Biochemist: The target is a thioesterase from an unclassified Sphingopyxis, with this sequence: MSPQHHGRALRHRYEILVTSDMIDELGHVNNAVYLRWVQEAISHFWQKTARPEDLARIVWVAFRHEITYRRPTFEAERVDIELWVADYAGPRAIFELRIGQPGDVRAEVTSTLCCLDRSTRKLVRVTGDLAGRFFA

The starting design is a 71-residue minibinder: NLSFIFSPEGQDVLERIMSKQEEFEKQNKEFKKSDPEKAKLYEEALKKFDEQMKEDYEEYDKLLSEFLANQ

Computed backbone of the complex, before any changes:
Amino acid sequence: MSPQHHGRALRHRYEILVTSDMIDELGHVNNAVYLRWVQEAISHFWQKTARPEDLARIVWVAFRHEITYRRPTFEAERVDIELWVADYAGPRAIFELRIGQPGDVRAEVTSTLCCLDRSTRKLVRVTGDLAGRFFA
Amino acid sequence: NLSFIFSPEGQDVLERIMSKQEEFEKQNKEFKKSDPEKAKLYEEALKKFDEQMKEDYEEYDKLLSEFLANQ
């Protein structure tokens, strides 16, 4: 198989209900809360897609998040997050996320995660076997 | 326990590995998912890159082992 051995990246959906604890003094969702949502969405994705043995063996650690804030989000909104794996190589995987609906995007996120063995903490190469679950 | 990757030594070696991987991908991304001929060239480049990274991975493992031994 070629190194790009899969079809389109699977698009995973995660929904947030915005509660009052997320709102800052300016009446909008605090920008730092978006990062919490990113971590939740990625965790949900991993729990839903990974084989039991990979869940047991692999831990993902965030290396970098890049967040672009487009529009404010308000209390009591239901906000959709769509995420997918844009690329992987070596111990590295790139997640892209859209927070909000197409046409009403609240934030765009690129998250770089590194893959570690849970027990040894050694870097683990993201292989086609592991990454195959990220694609159709 | 993720304490190693947040230590000064862990941060330094991890950032070096991730930065080198990122730069490799930036220089080679046009070959990664192209036709079969380009995909083969990408795999050949990746094999050479992985060989060059061997010392960095060995350093990571060594520093990790030393960190855990001092826990």

Where does it sit?

Structural biologist: Its two helices and N-terminal loop cover target strands carrying Val61, Phe63, Cys114 and Leu116, and a loop carrying Arg121, Lys122 and Leu123. The target's Arg64, Asp87 and Arg92 add further charges. All structures and outcomes here are computed, with no experiment behind them. Each variant is compared with the baseline, the best design so far.

Biochemist: Met18, in the binder's first helix, lies against the target's Phe63, Arg92 and Cys114. Is Met18Phe harmful or helpful?

Structural biologist: Very harmful, the prediction says. The ring keeps those partners and adds target Thr112, but neighboring binder residues Ile17, Glu22 and Glu25 lose packing. A rigid ring probably fits less well than flexible methionine.

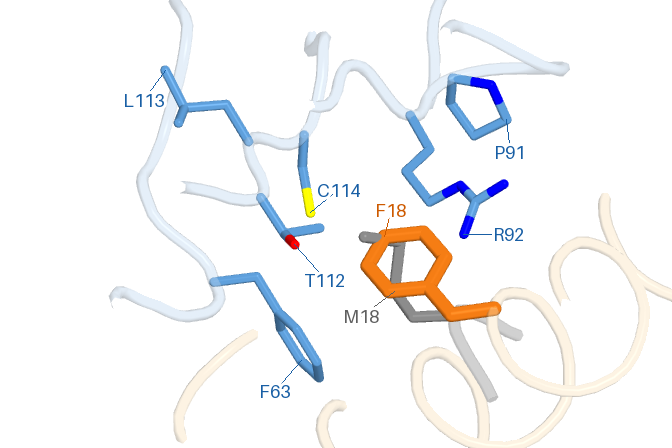
Met18Phe near target Phe63, Arg92, Thr112 and Cys114, with the old side chain gray, the new one orange and target residues blue. Dashes in these pictures mark polar contacts in a single prediction; the discussion ignores those that don't recur across predictions.

Biochemist: Binder Lys32 bonds to target Asp87 and the Tyr88 backbone, while Tyr57, in the second helix, rests on target Leu123. What do Lys32Met and Tyr57Asn do together?

Structural biologist: Predicted binding becomes much weaker, with no reliable placement of the binder. Losing either the charge or the ring could be responsible.

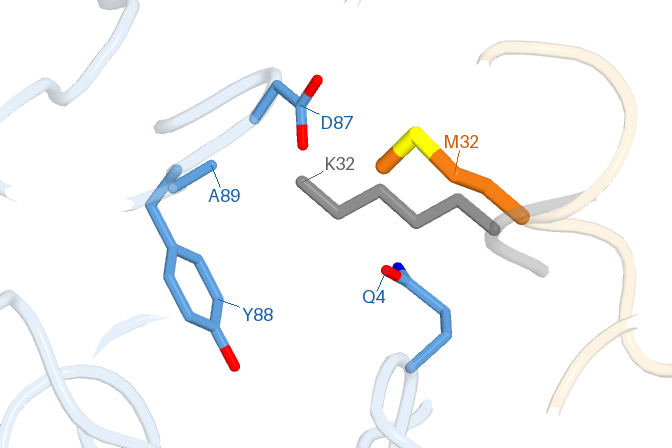
Lys32Met, laid onto the earlier design's pose, near target Asp87 and Tyr88.

Biochemist: Ile5, in the binder's opening loop, touches target Val61 and Leu116; binder Gln21 touches target Ala89 and Arg92. With Ile5Tyr and Gln21Phe, does the binder hold on differently?

Structural biologist: Yes, it is predicted to hold better, and this becomes the baseline. Tyr5 adds target Cys114 and a hydrogen bond to the target's Ala62 backbone. Phe21 covers target Ala89, Gly90 and Pro91, a nonpolar patch that plausibly suits a flat ring. Neither replacement can take the credit alone.

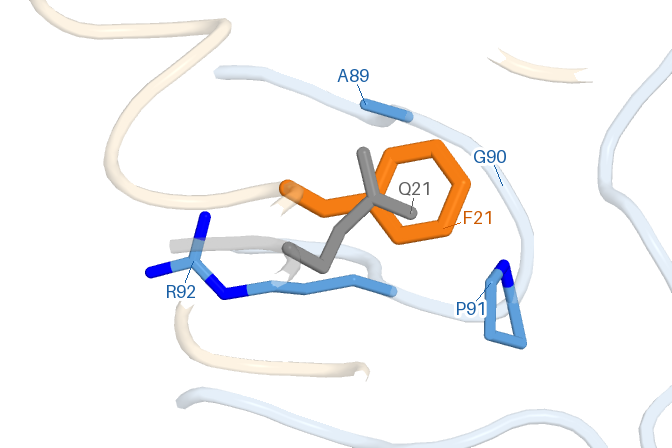
Gln21Phe beside target Ala89, Gly90, Pro91 and Arg92.

Biochemist: Binder Glu22 forms salt bridges with target Arg64 and Arg92, and packs against the latter. Does Glu22Asp help or harm?

Structural biologist: It harms predicted binding. The salt bridges survive, but the packing against Arg92 goes, suggesting that aspartate is too short.

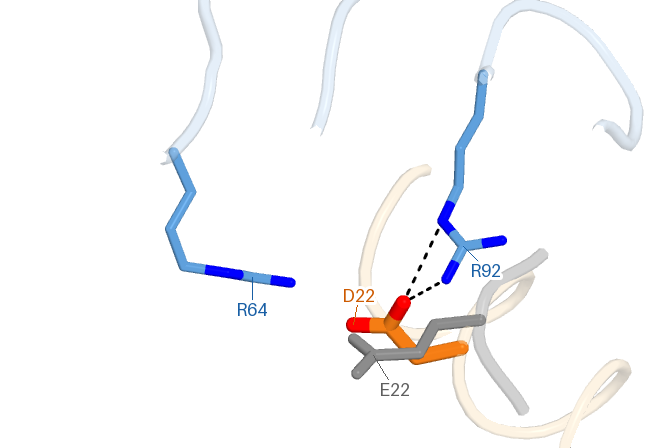
Glu22Asp with target Arg64 and Arg92.

Biochemist: Binder Ile17 contacts target Leu123, and binder Asp61 contacts target Lys122. What follows from Ile17Lys with Asp61Ala?

Structural biologist: Much weaker predicted binding, and no trustworthy pose. A charge beside leucine may be costly, though the replacements aren't separated here.

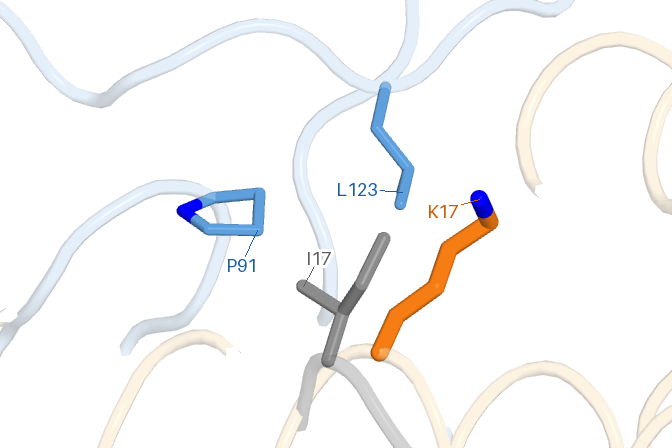
Ile17Lys near target Pro91 and Leu123.

Biochemist: Back to binder Glu22, paired with target Arg64 and Arg92. Does Glu22Ile alter the hold?

Structural biologist: Yes, the modelled hold loosens. Isoleucine only grazes Arg64 and leaves Arg92. Being short, branched and nonpolar, it probably suits these arginines poorly.

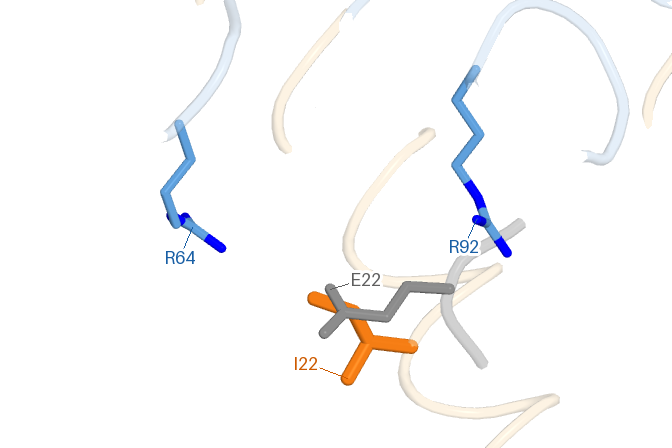
Glu22Ile with target Arg64 and Arg92.

Biochemist: And is Glu22Gln, facing those same arginines, harmful or helpful?

Structural biologist: Neither, by the prediction, so the baseline keeps glutamate. Glutamine gives up the salt bridges but still lies along target Arg92. Reach and packing seem to matter more than charge here.

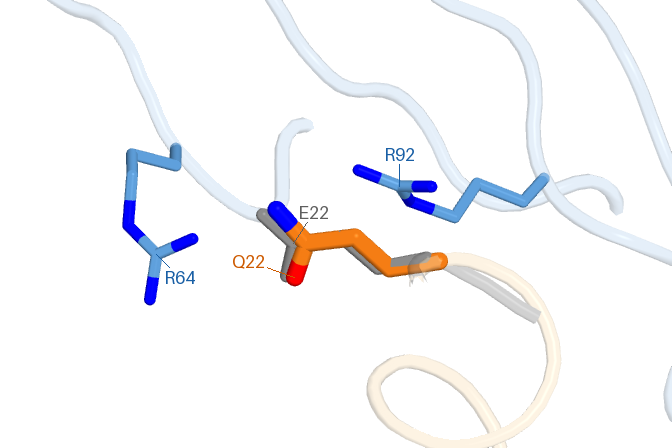
Glu22Gln with target Arg64 and Arg92.

Biochemist: Binder Tyr42 hydrogen-bonds to target Asp87. Binder Tyr60 bonds to the target's Arg121 backbone and leans on its Lys122 and Leu123. What is the consequence of Tyr42Ser plus Tyr60Phe?

Structural biologist: Binding is predicted to weaken sharply, leaving no dependable pose. Serine lacks the reach and phenylalanine the hydroxyl for the original hydrogen bonds; either loss might matter.

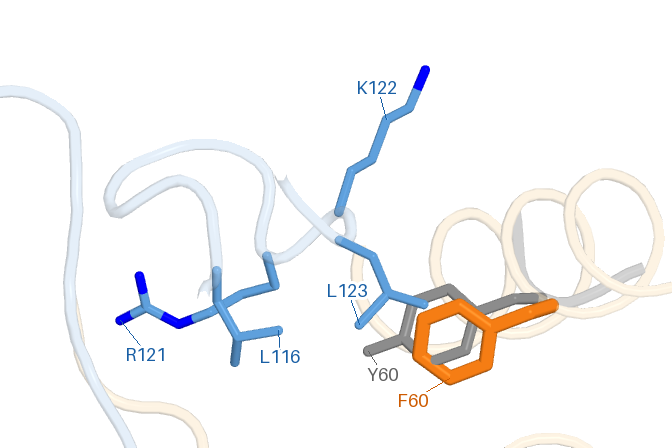
Tyr60Phe, laid onto the earlier design's pose, near target Arg121, Lys122 and Leu123.

Biochemist: Binder Tyr57 now spans target Pro91, Leu123 and Arg125. Does Tyr57Asn alone change the grip?

Structural biologist: Yes, the predicted grip weakens. Asparagine just brushes Leu123, and the binder shifts. A small amide presumably can't replace the ring's broad surface.

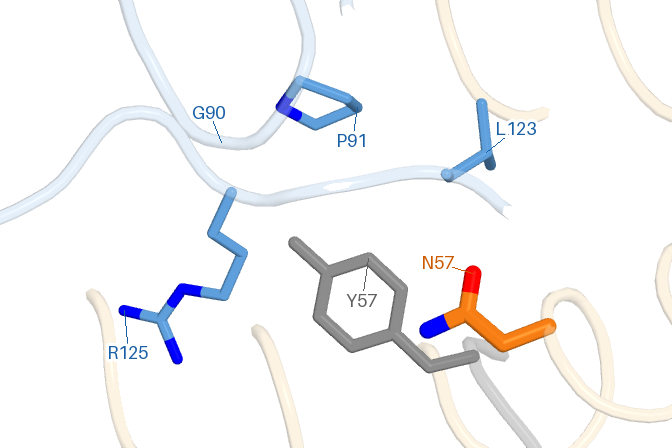
Tyr57Asn among target Pro91, Leu123 and Arg125.

Biochemist: Binder Leu14 sits against target Phe63. Is Leu14Arg a help or a hindrance?

Structural biologist: A hindrance, as modelled. Arginine hardly meets Phe63, and binder Tyr60 loses its hydrogen bond to the target's Arg121 backbone. This greasy spot probably disfavors charge.

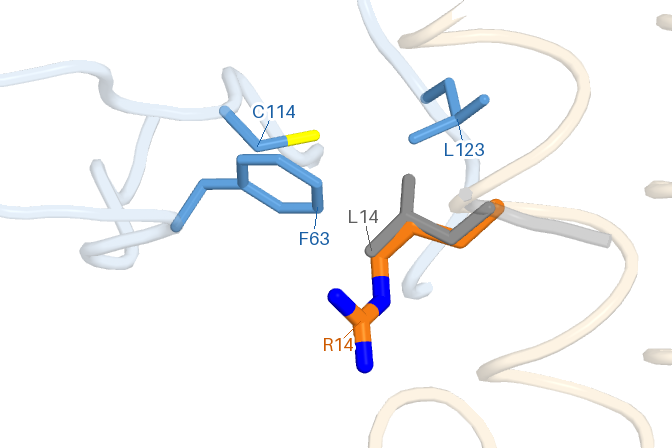
Leu14Arg near target Phe63, Cys114 and Leu123.

Biochemist: In the second helix, binder Leu46 touches target Ala89, and Asp61 touches target Lys122. How do Leu46Tyr and Asp61Ala affect binding?

Structural biologist: It becomes weaker in the prediction. The pose moves, putting Tyr46 against target Gly90 and Arg125, and Ala61 against target Arg121 and Lys122. New salt bridges form elsewhere, but binder Tyr5 loses contacts. The larger ring may force the move, though either replacement could contribute.

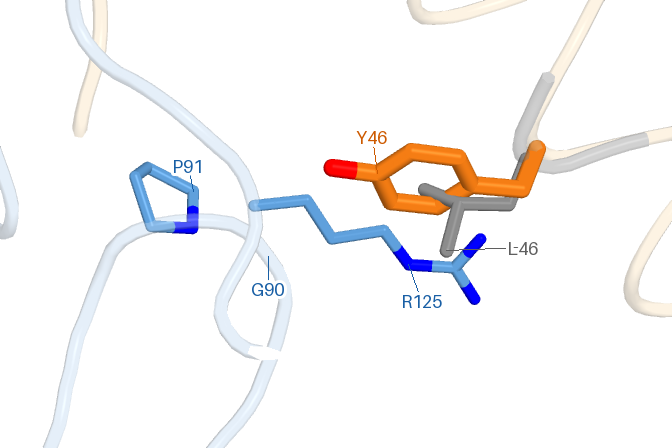
Leu46Tyr near target Gly90, Pro91 and Arg125, with the old binder laid onto the new pose.

Biochemist: Binder Asp50 makes a salt bridge with target Arg125. Does Asp50Trp hold on any differently?

Structural biologist: Yes, less well by the prediction. Tryptophan packs against Arg125 and target Gly90, which apparently doesn't repay the lost charge pairing and the contacts shed by the binder's opening loop.

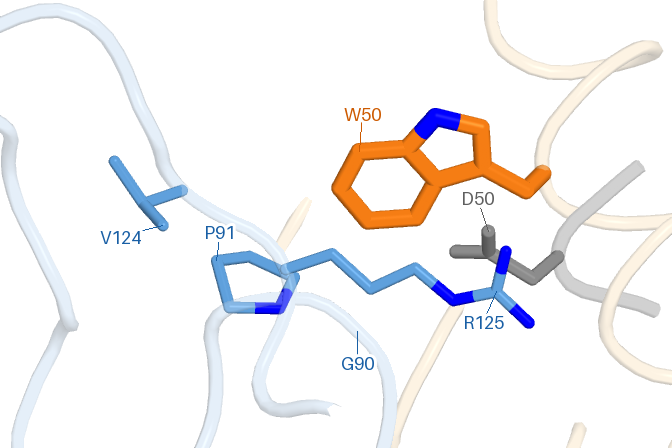
Asp50Trp near target Gly90, Pro91 and Arg125.

Biochemist: Binder Tyr60 ties into the target loop from Arg121 to Leu123. Is Tyr60Leu by itself harmful or helpful?

Structural biologist: Severely harmful, as computed; no convincing pose emerges. Leucine lacks the ring and the hydroxyl. The earlier variant containing Tyr60Phe hints that the hydroxyl matters, but it also carried Tyr42Ser.

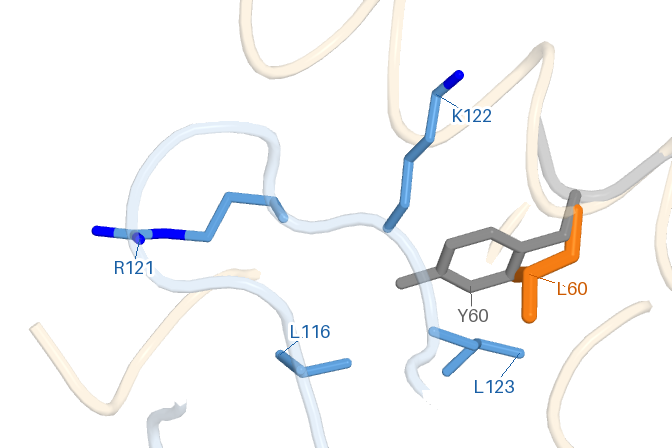
Tyr60Leu, laid onto the earlier design's pose, near target Arg121, Lys122 and Leu123.

Biochemist: Further along that helix, binder Leu64 rests on target Arg121 and Lys122. What does Leu64Asp do to binding?

Structural biologist: Predicted binding strengthens, making this the baseline. Aspartate still packs against Arg121 and adds a salt bridge to it, so an acid seems to suit this basic loop. The pose also shifts, bringing binder Phe4 onto target Val59, Val61 and Arg121.

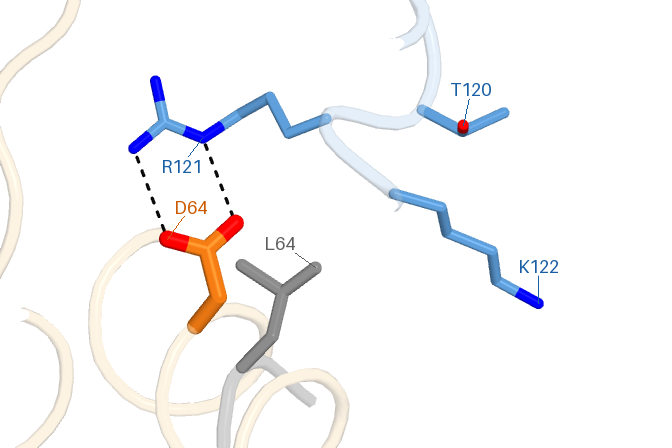
Leu64Asp beside target Arg121 and Lys122.

Biochemist: Binder Glu22 still pairs with target Arg64 and Arg92, and binder Asp64 with target Arg121. Do Glu22Asp and Asp64Met together change the hold?

Structural biologist: Yes, much of the predicted hold is lost. Asp22 keeps its salt bridges without the Arg92 packing, while Met64 touches Arg121 without charge pairing. The binder moves and its Phe4 loses those recent contacts. Both replacements may contribute.

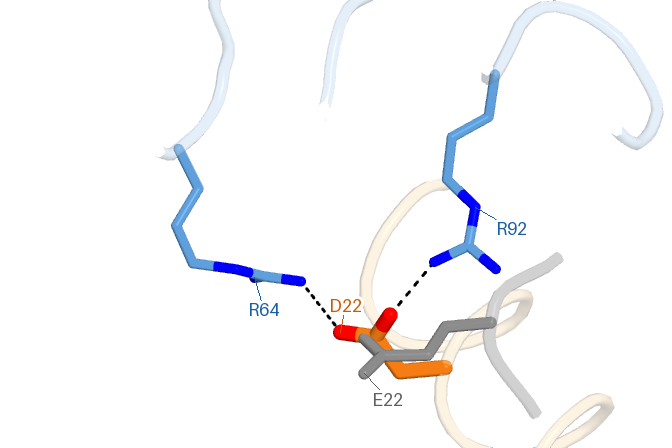
Glu22Asp, in the variant with Asp64Met, beside target Arg64 and Arg92.

Biochemist: Binder Met18 still meets target Phe63, Arg92 and Cys114. On this baseline, is Met18Phe harmful or helpful?

Structural biologist: Very harmful again, according to the prediction. The ring adds target Thr112, but the pose shifts, binder Ile17 leaves target Leu123, and binder Glu22 leaves target Arg64. The ring seems to displace its neighbors.

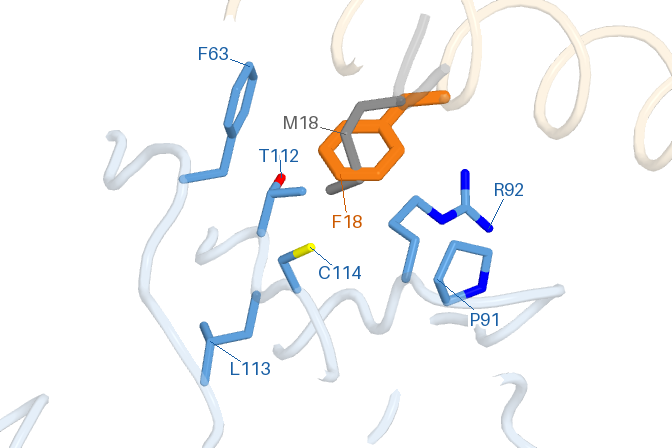
Met18Phe near target Phe63, Arg92, Thr112 and Cys114.

Biochemist: Binder Phe21 covers the target from Ala89 to Arg92. Binder Glu25 touches target Ala89 and pairs with target Arg92, but lies near the like charge of target Asp87. What comes of Phe21Asp with Glu25Leu?

Structural biologist: Far weaker predicted binding. The pose changes, and each new side chain touches only Ala89. Any relief of repulsion is probably outweighed by losing the ring's coverage and the salt bridge, in unknown proportions.

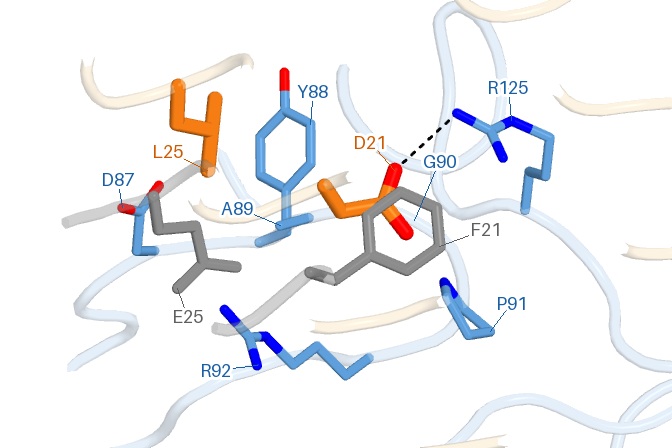
Phe21Asp and Glu25Leu near target Asp87, Ala89, Pro91 and Arg92.

Biochemist: With binder Glu22 bridging target Arg64 and Arg92 on this baseline, does Glu22Asp alone change the grip?

Structural biologist: Yes, the predicted grip slackens. Aspartate keeps only the salt bridge to Arg92, and binder Glu25 loses its own, again suggesting insufficient reach. The drop is smaller than with Asp64Met included, which supports keeping the binder's Asp64.

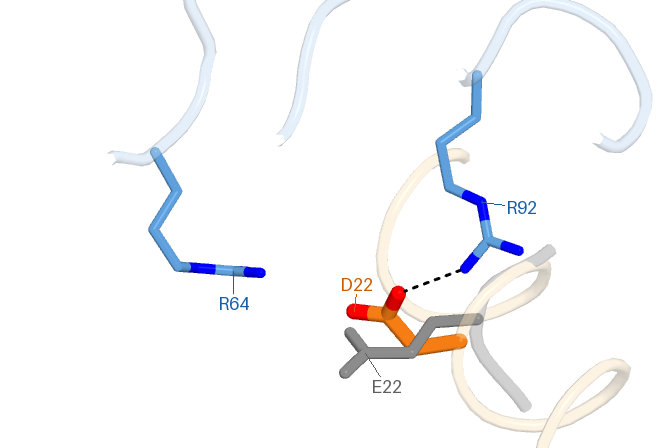
Glu22Asp alone, with target Arg64 and Arg92.

Biochemist: Which design comes out best overall?

Structural biologist: The one carrying Ile5Tyr, Gln21Phe and Leu64Asp. It is predicted to bind far better than the start, with a confidently modelled interface. Its sequence is: NLSFYFSPEGQDVLERIMSKFEEFEKQNKEFKKSDPEKAKLYEEALKKFDEQMKEDYEEYDKLDSEFLANQ

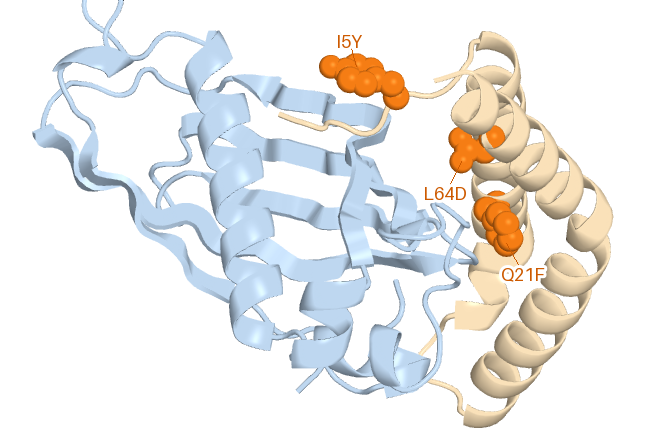
The final complex, with the target pale blue, the binder pale orange and side chains that differ from the start as orange spheres.

Biochemist: So what does this target want from a binder?

Structural biologist: The predictions favor a nonpolar center: on the binder, flexible Met18 against target Phe63 and Cys114, with Leu14 and Ile17 by target Leu123. Around it they favor aromatic binder residues: Phe4 over the target's valines, Tyr57 on its Leu123 and Arg125, and Tyr60 bonded to its Arg121 backbone. Binder Phe21, over target Ala89 to Arg92, and Tyr5 are supported as a pair, although Tyr5 ends up bonding to target Arg121 through its backbone.

At the edges they favor acids at binder positions 50 and 64, facing target Arg125 and Arg121, and a long polar side chain at binder position 22, glutamate or glutamine, along target Arg92. On the binder, they argue against shortening that side chain, putting charge at position 14, shrinking Tyr57 or Tyr60, and placing bulky rings at positions 18 or 50.